User: The target is the bacterial flagellar basal body rod protein FlgB: MTDKTTAILEKMMDVASFRQKILASNIANVETPGYKAKDISFQKELNAAIEGSSNKKQGYEVFETTPTMINRDGNTVNIDTEMARVAENTLLHNTSAQLLAMNFRMIKDIIRGGR

The starting antibody Fv is: VH: QVQLQESGPGLVKPSETLSLTCTVSGGSISSRGASWGWIRQPPGKGLEWIGSIDYSGSTYYNPSLKSRVTISVDTSKNQFSLKMNSMTAADTAVYYCARAALFISRDDDLRETLIFRYWGQGTLVTVSS VL: QSALTQPPSVSGAPGQRVAISCTGSSANIGGGNAVHWYQQLPRTAPKLLIYGNDVRQSGVPDRFSGSQSGTSASLVITGLQPEDEADYFCQSYDSSLNAEVFGTGTKVTVL

Structure prediction before any mutation:
Amino acid sequence: MTDKTTAILEKMMDVASFRQKILASNIANVETPGYKAKDISFQKELNAAIEGSSNKKQGYEVFETTPTMINRDGNTVNIDTEMARVAENTLLHNTSAQLLAMNFRMIKDIIRGGR
Amino acid sequence: QVQLQESGPGLVKPSETLSLTCTVSGGSISSRGASWGWIRQPPGKGLEWIGSIDYSGSTYYNPSLKSRVTISVDTSKNQFSLKMNSMTAADTAVYYCARAALFISRDDDLRETLIFRYWGQGTLVTVSS
Amino acid sequence: QSALTQPPSVSGAPGQRVAISCTGSSANIGGGNAVHWYQQLPRTAPKLLIYGNDVRQSGVPDRFSGSQSGTSASLVITGLQPEDEADYFCQSYDSSLNAEVFGTGTKVTVL
């Protein structure tokens, strides 16, 4: 139970860390003709971790995000949308790290007899 | 459950144009994150990627075939198609259509590959006089 | 010649372990491009087994596993079953050819 909770939180942090790179790439390519904004499914990756599959992955399957507007060169990046996703992702990563730290603190207290 | 089915002629004369259609069922050809590809396999030999078309309509072709190949999508019919000009005996093969997903590697360069997750059953195309 | 080279055949008795290598170069596997693996039963279309070097596709038995090291990848089948007799192909992207490339293929024979 504790080992599974720790694995899930570590997975969430790993997915968030990788997602940050994808979002940064979207932003870096806002003026690249034909570039398609991409993201990863957090729910899909979390479900795999809950089912006990996979260690740290060598990469992730991505999908093209729904564009609010497609310009004539095929680029789908909306900088405001990508920055909002970065903020959301940063919050998720930090929350996961905080929960992991709290989980380790609870284990430490149990071993010490509730100190 | 996405299913794919190739259709088109089984016999093509040398120098003529091959035209194949892949009909998609159990899902939309406009599904985000999907790419649609063509792969061929000469009898008793390995697999060769011909090309693909992504959600936005951008096409990617094997450079060895690029001058002869056109891939297109018809969203109203839920189909995508392959045209290959100037067919020769060397083009005799089983032709597969496939739905692909994009995979991005963890390395610093975010290297991309296609995963060909769902395949049609294939159609044999023979190029003969 | 081929960007991804595989042994033409490997064999094993039921219950044994077989390994299939996929040898590439710095232009493909060695450049950080992921490897995917396909099984092709006789007279059927290829079927995805492993993607992203080591992730099993849904419905694939856990006796199939993948790995990558350097410029090469490996598919391992443990507990070999008669139904595993098939051709197996690796696949990746090659930046020098600017193409998705498939390996030369390996026939697995169950003795």

Structures and changes in binding are all predicted by computer, not measured experimentally.

What does HC Arg32Asn + HC Ser56Arg do, numbering the heavy (HC) and light (LC) chains sequentially?

Reply: It scores below the starting design, our first reference. HC Arg32 originally hydrogen-bonds to target Thr66, and HC Ser56 to target Lys36. The variant cannot be placed reliably, though an arginine beside that lysine might be repelled.

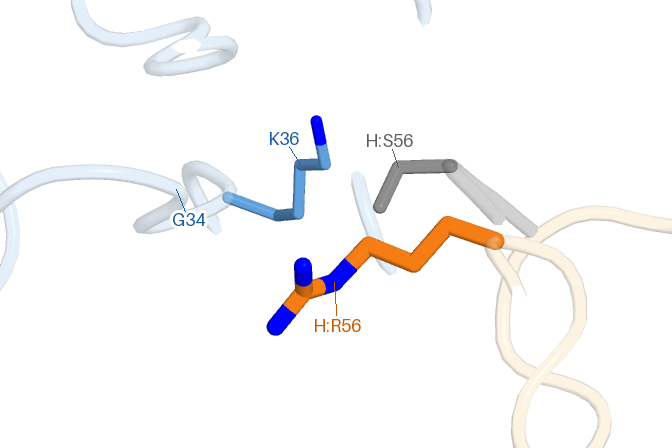
HC Ser56Arg by target Gly34 and Lys36, with the old side chain gray, the new orange and target residues blue. Each close-up shows one of several predicted models, with close polar atoms joined by dashes; only those that persist from model to model count as bonds in the text.

User: And HC Tyr55Trp + HC Leu110Ile?

Reply: The modelled interface deteriorates sharply. In the reference, HC Tyr55 lies against target Glu64, and HC Leu110 against target Phe18 and Lys21. The new contacts are too uncertain to implicate either mutation.

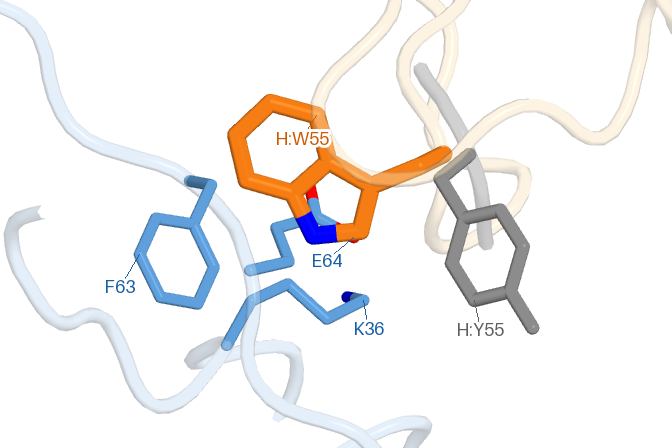
HC Tyr55Trp, overlaid on the reference pose, near target Lys36, Phe63 and Glu64.

User: What about HC Arg32Ser + HC Ser56Tyr + HC Phe103Val?

Reply: It scores far below the reference, with no dependable arrangement. Valine removes the CDR-H3 ring resting on target Gly59 and Tyr60, and tyrosine may crowd target Lys36.

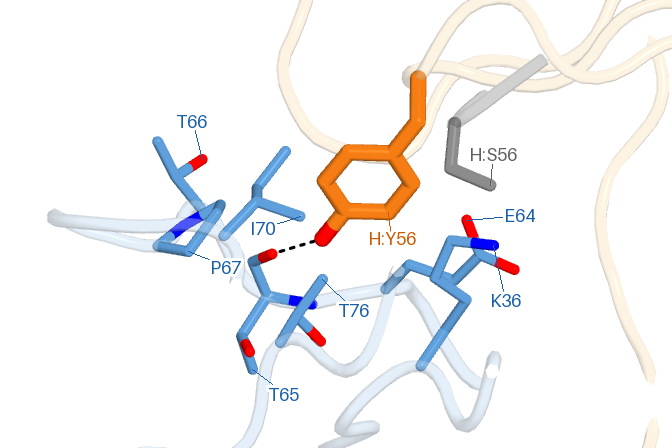
HC Ser56Tyr among target Lys36, Glu64 and Thr66.

User: How does HC Ala101Leu + HC Phe103Trp fare?

Reply: It scores about level, so the reference stays. HC Trp103 keeps the old ring's contacts and reaches target Glu61, while HC Leu101 loosens alanine's contact there. LC Val55 leaves target Lys57. A larger aromatic seems tolerated.

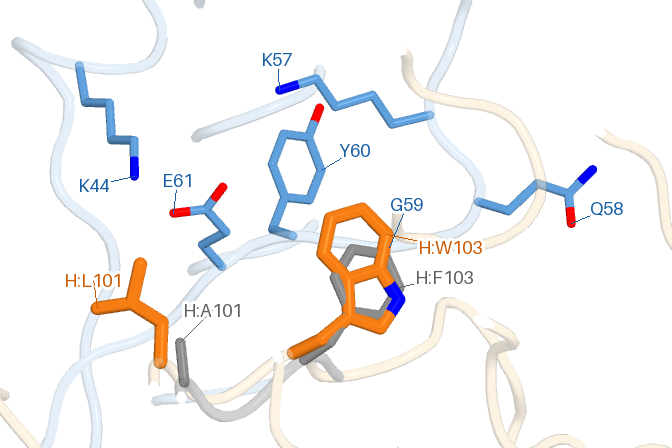
HC Ala101Leu + HC Phe103Trp beside target Gly59, Tyr60 and Glu61.

User: What happens with HC Arg106Gly + HC Leu110Tyr + LC Asp54Thr?

Reply: This variant scores far below the reference, and its placement is unclear. HC Arg106 normally forms a salt bridge with target Asp14 and rests against target Phe18 and Gln58. Glycine removes that side chain and may loosen CDR-H3, but the other mutations could also contribute.

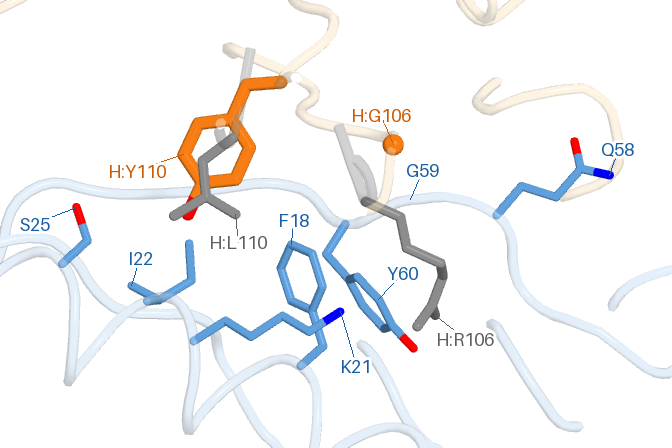
HC Arg106Gly + HC Leu110Tyr near target Phe18, Lys21 and Gln58.

User: And HC Arg32Asn + HC Tyr55His + HC Phe103Tyr?

Reply: The modelled interface improves, and this becomes the reference. HC Tyr103 keeps its ring packing and adds a hydrogen bond to the backbone of target Gly59. HC Asn32 gives up target Thr66, but HC His55 now hydrogen-bonds to it while staying against target Glu64. These polar rings may help by combining packing with bonding, though no mutation is isolated.

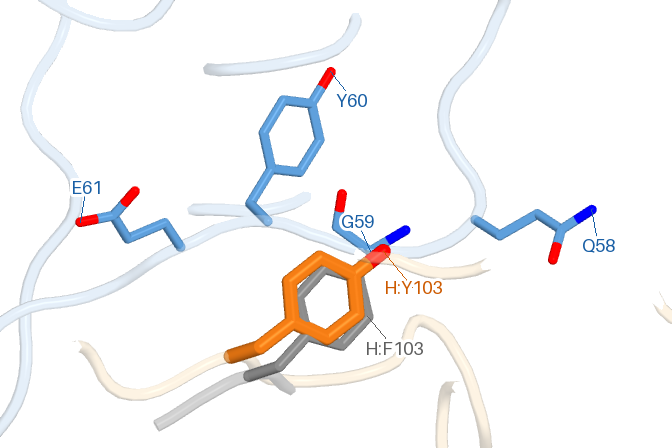
HC Phe103Tyr beside target Gly59 and Tyr60.

User: What does HC Asp54Asn + LC Tyr51Val do?

Reply: It scores below the new reference. HC Asn54 replaces a like-charge encounter with target Glu64 with a hydrogen bond, but its CDR-H2 neighbours HC Ser56 and Ser58 both lose target Lys36, which may outweigh the gain. LC Val51 also drops a faint contact with target Lys57.

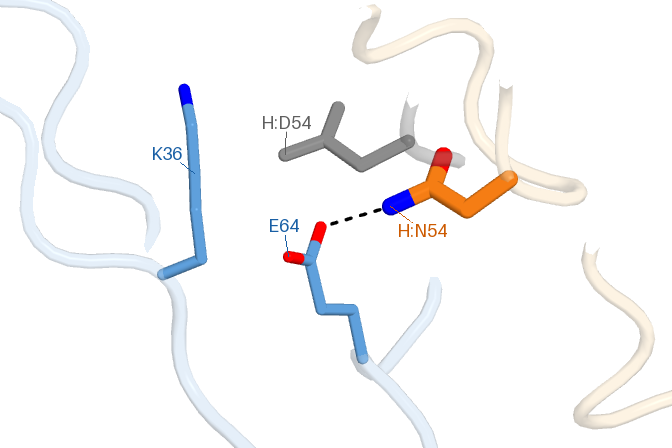
HC Asp54Asn with target Lys36 and Glu64.

User: How about HC Asp54His + HC Arg106Tyr?

Reply: The modelled interface deteriorates. HC Tyr106 stays against target Phe18 and Gln58 but forfeits the salt bridge. HC His54 lies against target Glu64, while HC His55 loses its packing there and HC Ser56 again leaves target Lys36. Perhaps the aspartate's negative charge helps hold that lysine near the loop.

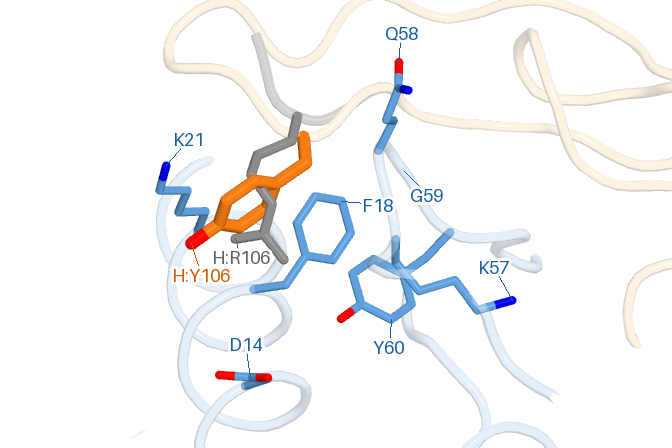
HC Arg106Tyr near target Asp14, Phe18 and Gln58.

User: And HC Arg106Leu + HC Arg117Asn + LC Asp54Tyr?

Reply: It scores far below the reference. Neutral replacements cannot keep the arginines' salt bridges to target Asp14 and Glu61, and LC Tyr54 adds bulk where aspartate grazed target Gln58. Without a trustworthy structure, the cause remains open.

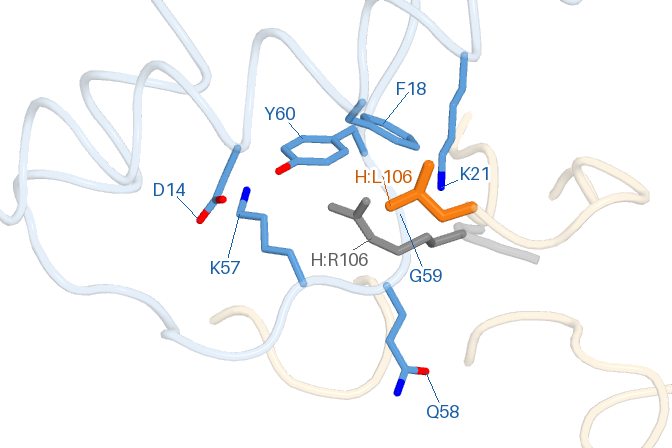
HC Arg106Leu by target Asp14, Phe18 and Gln58.

User: What comes of HC Gly33Phe + HC Arg117Gly?

Reply: The modelled interface holds roughly steady, so the reference is retained. HC Phe33 in CDR-H1 lies against target Ser41 and Phe63, where glycine made little contact. The salt bridge to target Glu61 disappears, as does HC His55's bond to target Thr66. Gains and losses may cancel.

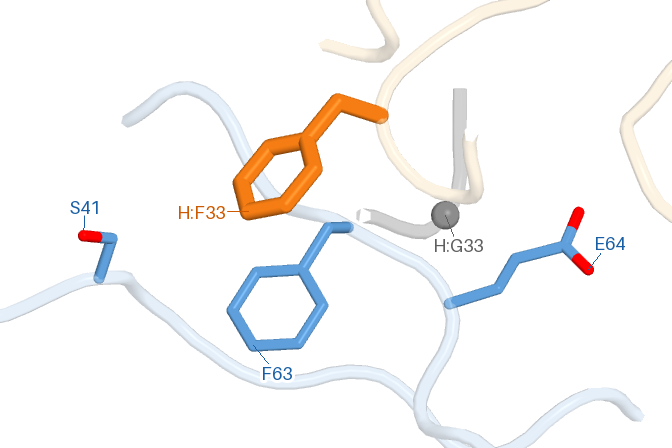
HC Gly33Phe beside target Ser41, Phe63 and Glu64.

User: What about HC Leu102Tyr + HC Ser105Ile + HC Asp107Glu?

Reply: The modelled interface deteriorates greatly, leaving the new contacts unknown. In the reference, HC Leu102 fits against target Lys38 and Val62 and pairs backbones with the latter, while the other two positions make little contact. Tyrosine may be too large for that fit.

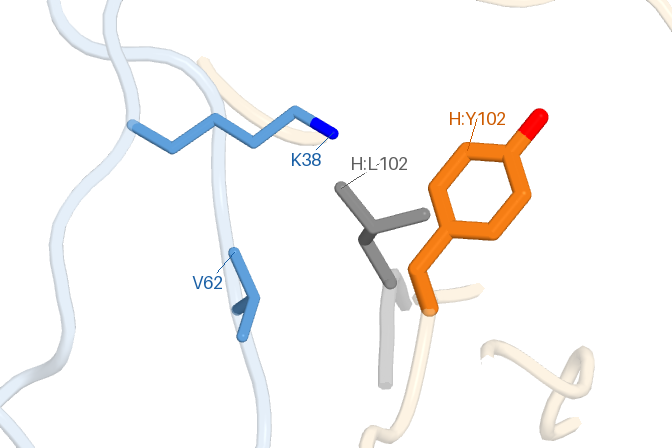
HC Leu102Tyr with target Lys38 and Val62.

User: And HC Tyr103Phe + HC Arg106Gln + HC Arg117Asn?

Reply: This scores below the reference. HC Phe103 and Gln106 preserve packing, but the hydroxyl's bond to target Gly59 goes, along with the salt bridges to target Asp14 and Glu61. HC Leu110 also leaves target Phe18. These losses plausibly add up.

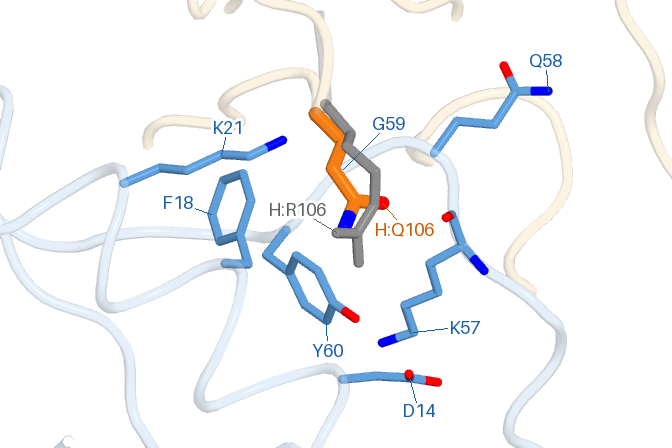
HC Arg106Gln near target Phe18, Lys21 and Gln58.

User: How does HC Ser56Asn + HC Tyr103Phe fare?

Reply: It scores far below the reference. Besides the missing bond to target Gly59, HC Asn56 and Ser58 lose target Lys36, HC His55 loses target Thr66, and LC Asn53 loses target Gln58. Even a modest enlargement of the serine may unsettle CDR-H2, though its effect is not separated from the lost hydroxyl at HC 103.

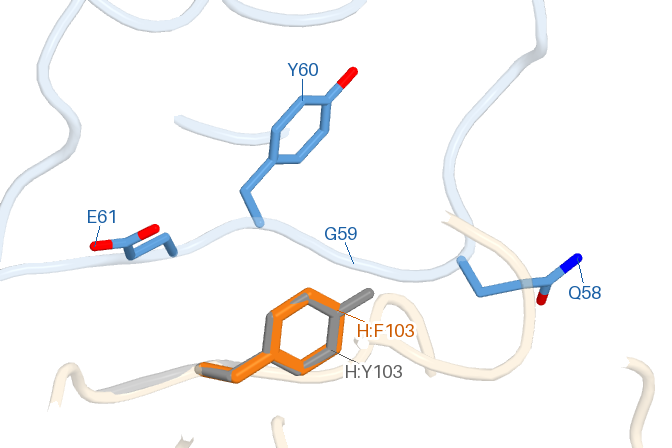
HC Tyr103Phe beside target Gly59 and Tyr60.

User: What does HC Ser56Trp + HC Tyr103Leu + HC Ile104Leu do?

Reply: The modelled interface deteriorates severely, and no reliable complex emerges. In the reference, HC Ile104 nestles among target Phe18, Ile22, Lys38 and Val62. Leucine's different branching may fit poorly, but the variant also removes the serine and tyrosine that bond to target Lys36 and Gly59.

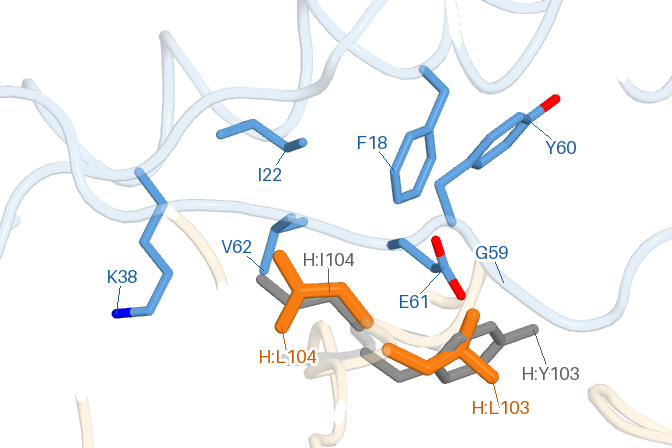
HC Tyr103Leu + HC Ile104Leu among target Phe18, Ile22, Tyr60 and Val62.

User: And HC Arg106Val + LC Glu100Tyr?

Reply: It scores above the reference and replaces it. HC Val106 gives up target Asp14 and Lys57, but keeps Phe18 and the backbone bond to Gln58, and adds packing against Tyr60. HC Leu110 gains target Ile22, and LC Asp54 hydrogen-bonds to target Gln58. A compact hydrophobic residue may suit this aromatic patch. LC position 100 makes no consistent contact before or after, though an indirect contribution is possible.

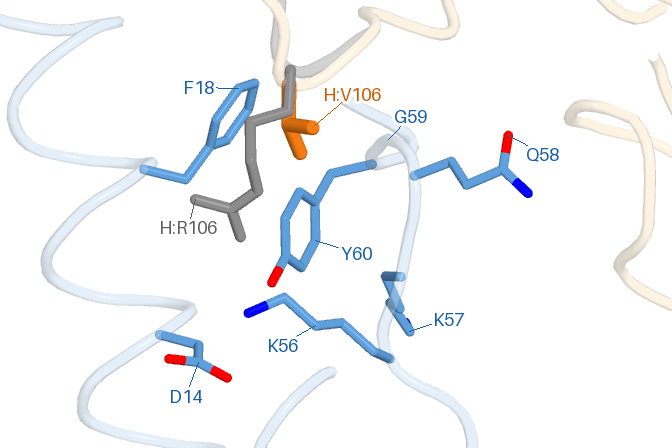
HC Arg106Val by target Phe18, Gln58 and Tyr60.

User: What about HC Leu102Phe + HC Ile104Leu + HC Ser105Leu?

Reply: This variant scores far below the reference and cannot be positioned with confidence. HC Leu102 and Ile104 normally pair backbones with target Val62 and Tyr60, so reshaping their side chains may disturb that pairing.

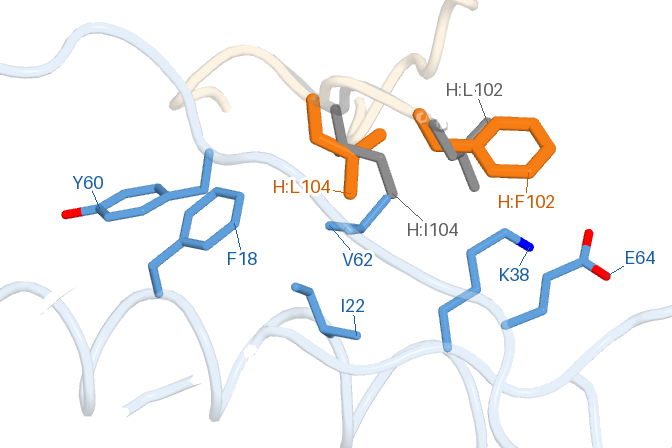
HC Leu102Phe + HC Ile104Leu near target Phe18, Lys38 and Val62.

User: Which design is best overall, and what does this target want?

Reply: The best carries HC Arg32Asn + HC Tyr55His + HC Phe103Tyr + HC Arg106Val + LC Glu100Tyr. It scores far above the start, with a moderately confident predicted interface.

Its sequence is: VH: QVQLQESGPGLVKPSETLSLTCTVSGGSISSNGASWGWIRQPPGKGLEWIGSIDHSGSTYYNPSLKSRVTISVDTSKNQFSLKMNSMTAADTAVYYCARAALYISVDDDLRETLIFRYWGQGTLVTVSS VL: QSALTQPPSVSGAPGQRVAISCTGSSANIGGGNAVHWYQQLPRTAPKLLIYGNDVRQSGVPDRFSGSQSGTSASLVITGLQPEDEADYFCQSYDSSLNAYVFGTGTKVTVL

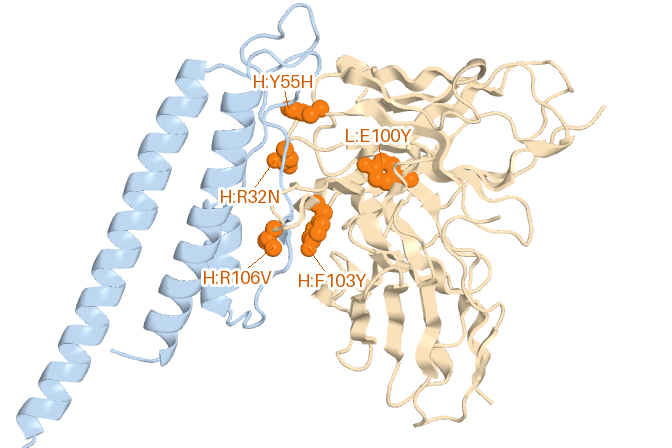
The final complex, with the target pale blue, the binder pale orange and mutated side chains as orange spheres.

The predictions favor a CDR-H3 whose backbone pairs with target Gln58, Tyr60 and Val62. Along it, they favor aliphatic HC Leu102 and Ile104, a hydrogen-bonding aromatic at HC 103, and compact valine at HC 106, where the salt bridge appears dispensable. The best design also keeps HC Leu110 against target Ile22, and HC Glu112 and Arg117 paired with target Lys38 and Glu61.

In CDR-H2, they favor HC Asp54 and His55 beside target Glu64, with small, polar HC Ser56 and Ser58 bonding to target Lys36. They argue against replacing HC Asp54, enlarging HC Ser56, removing the ring at HC 103, or reshaping HC Leu102, Ile104 or Leu110, although each of these lessons is inferred from combined mutations.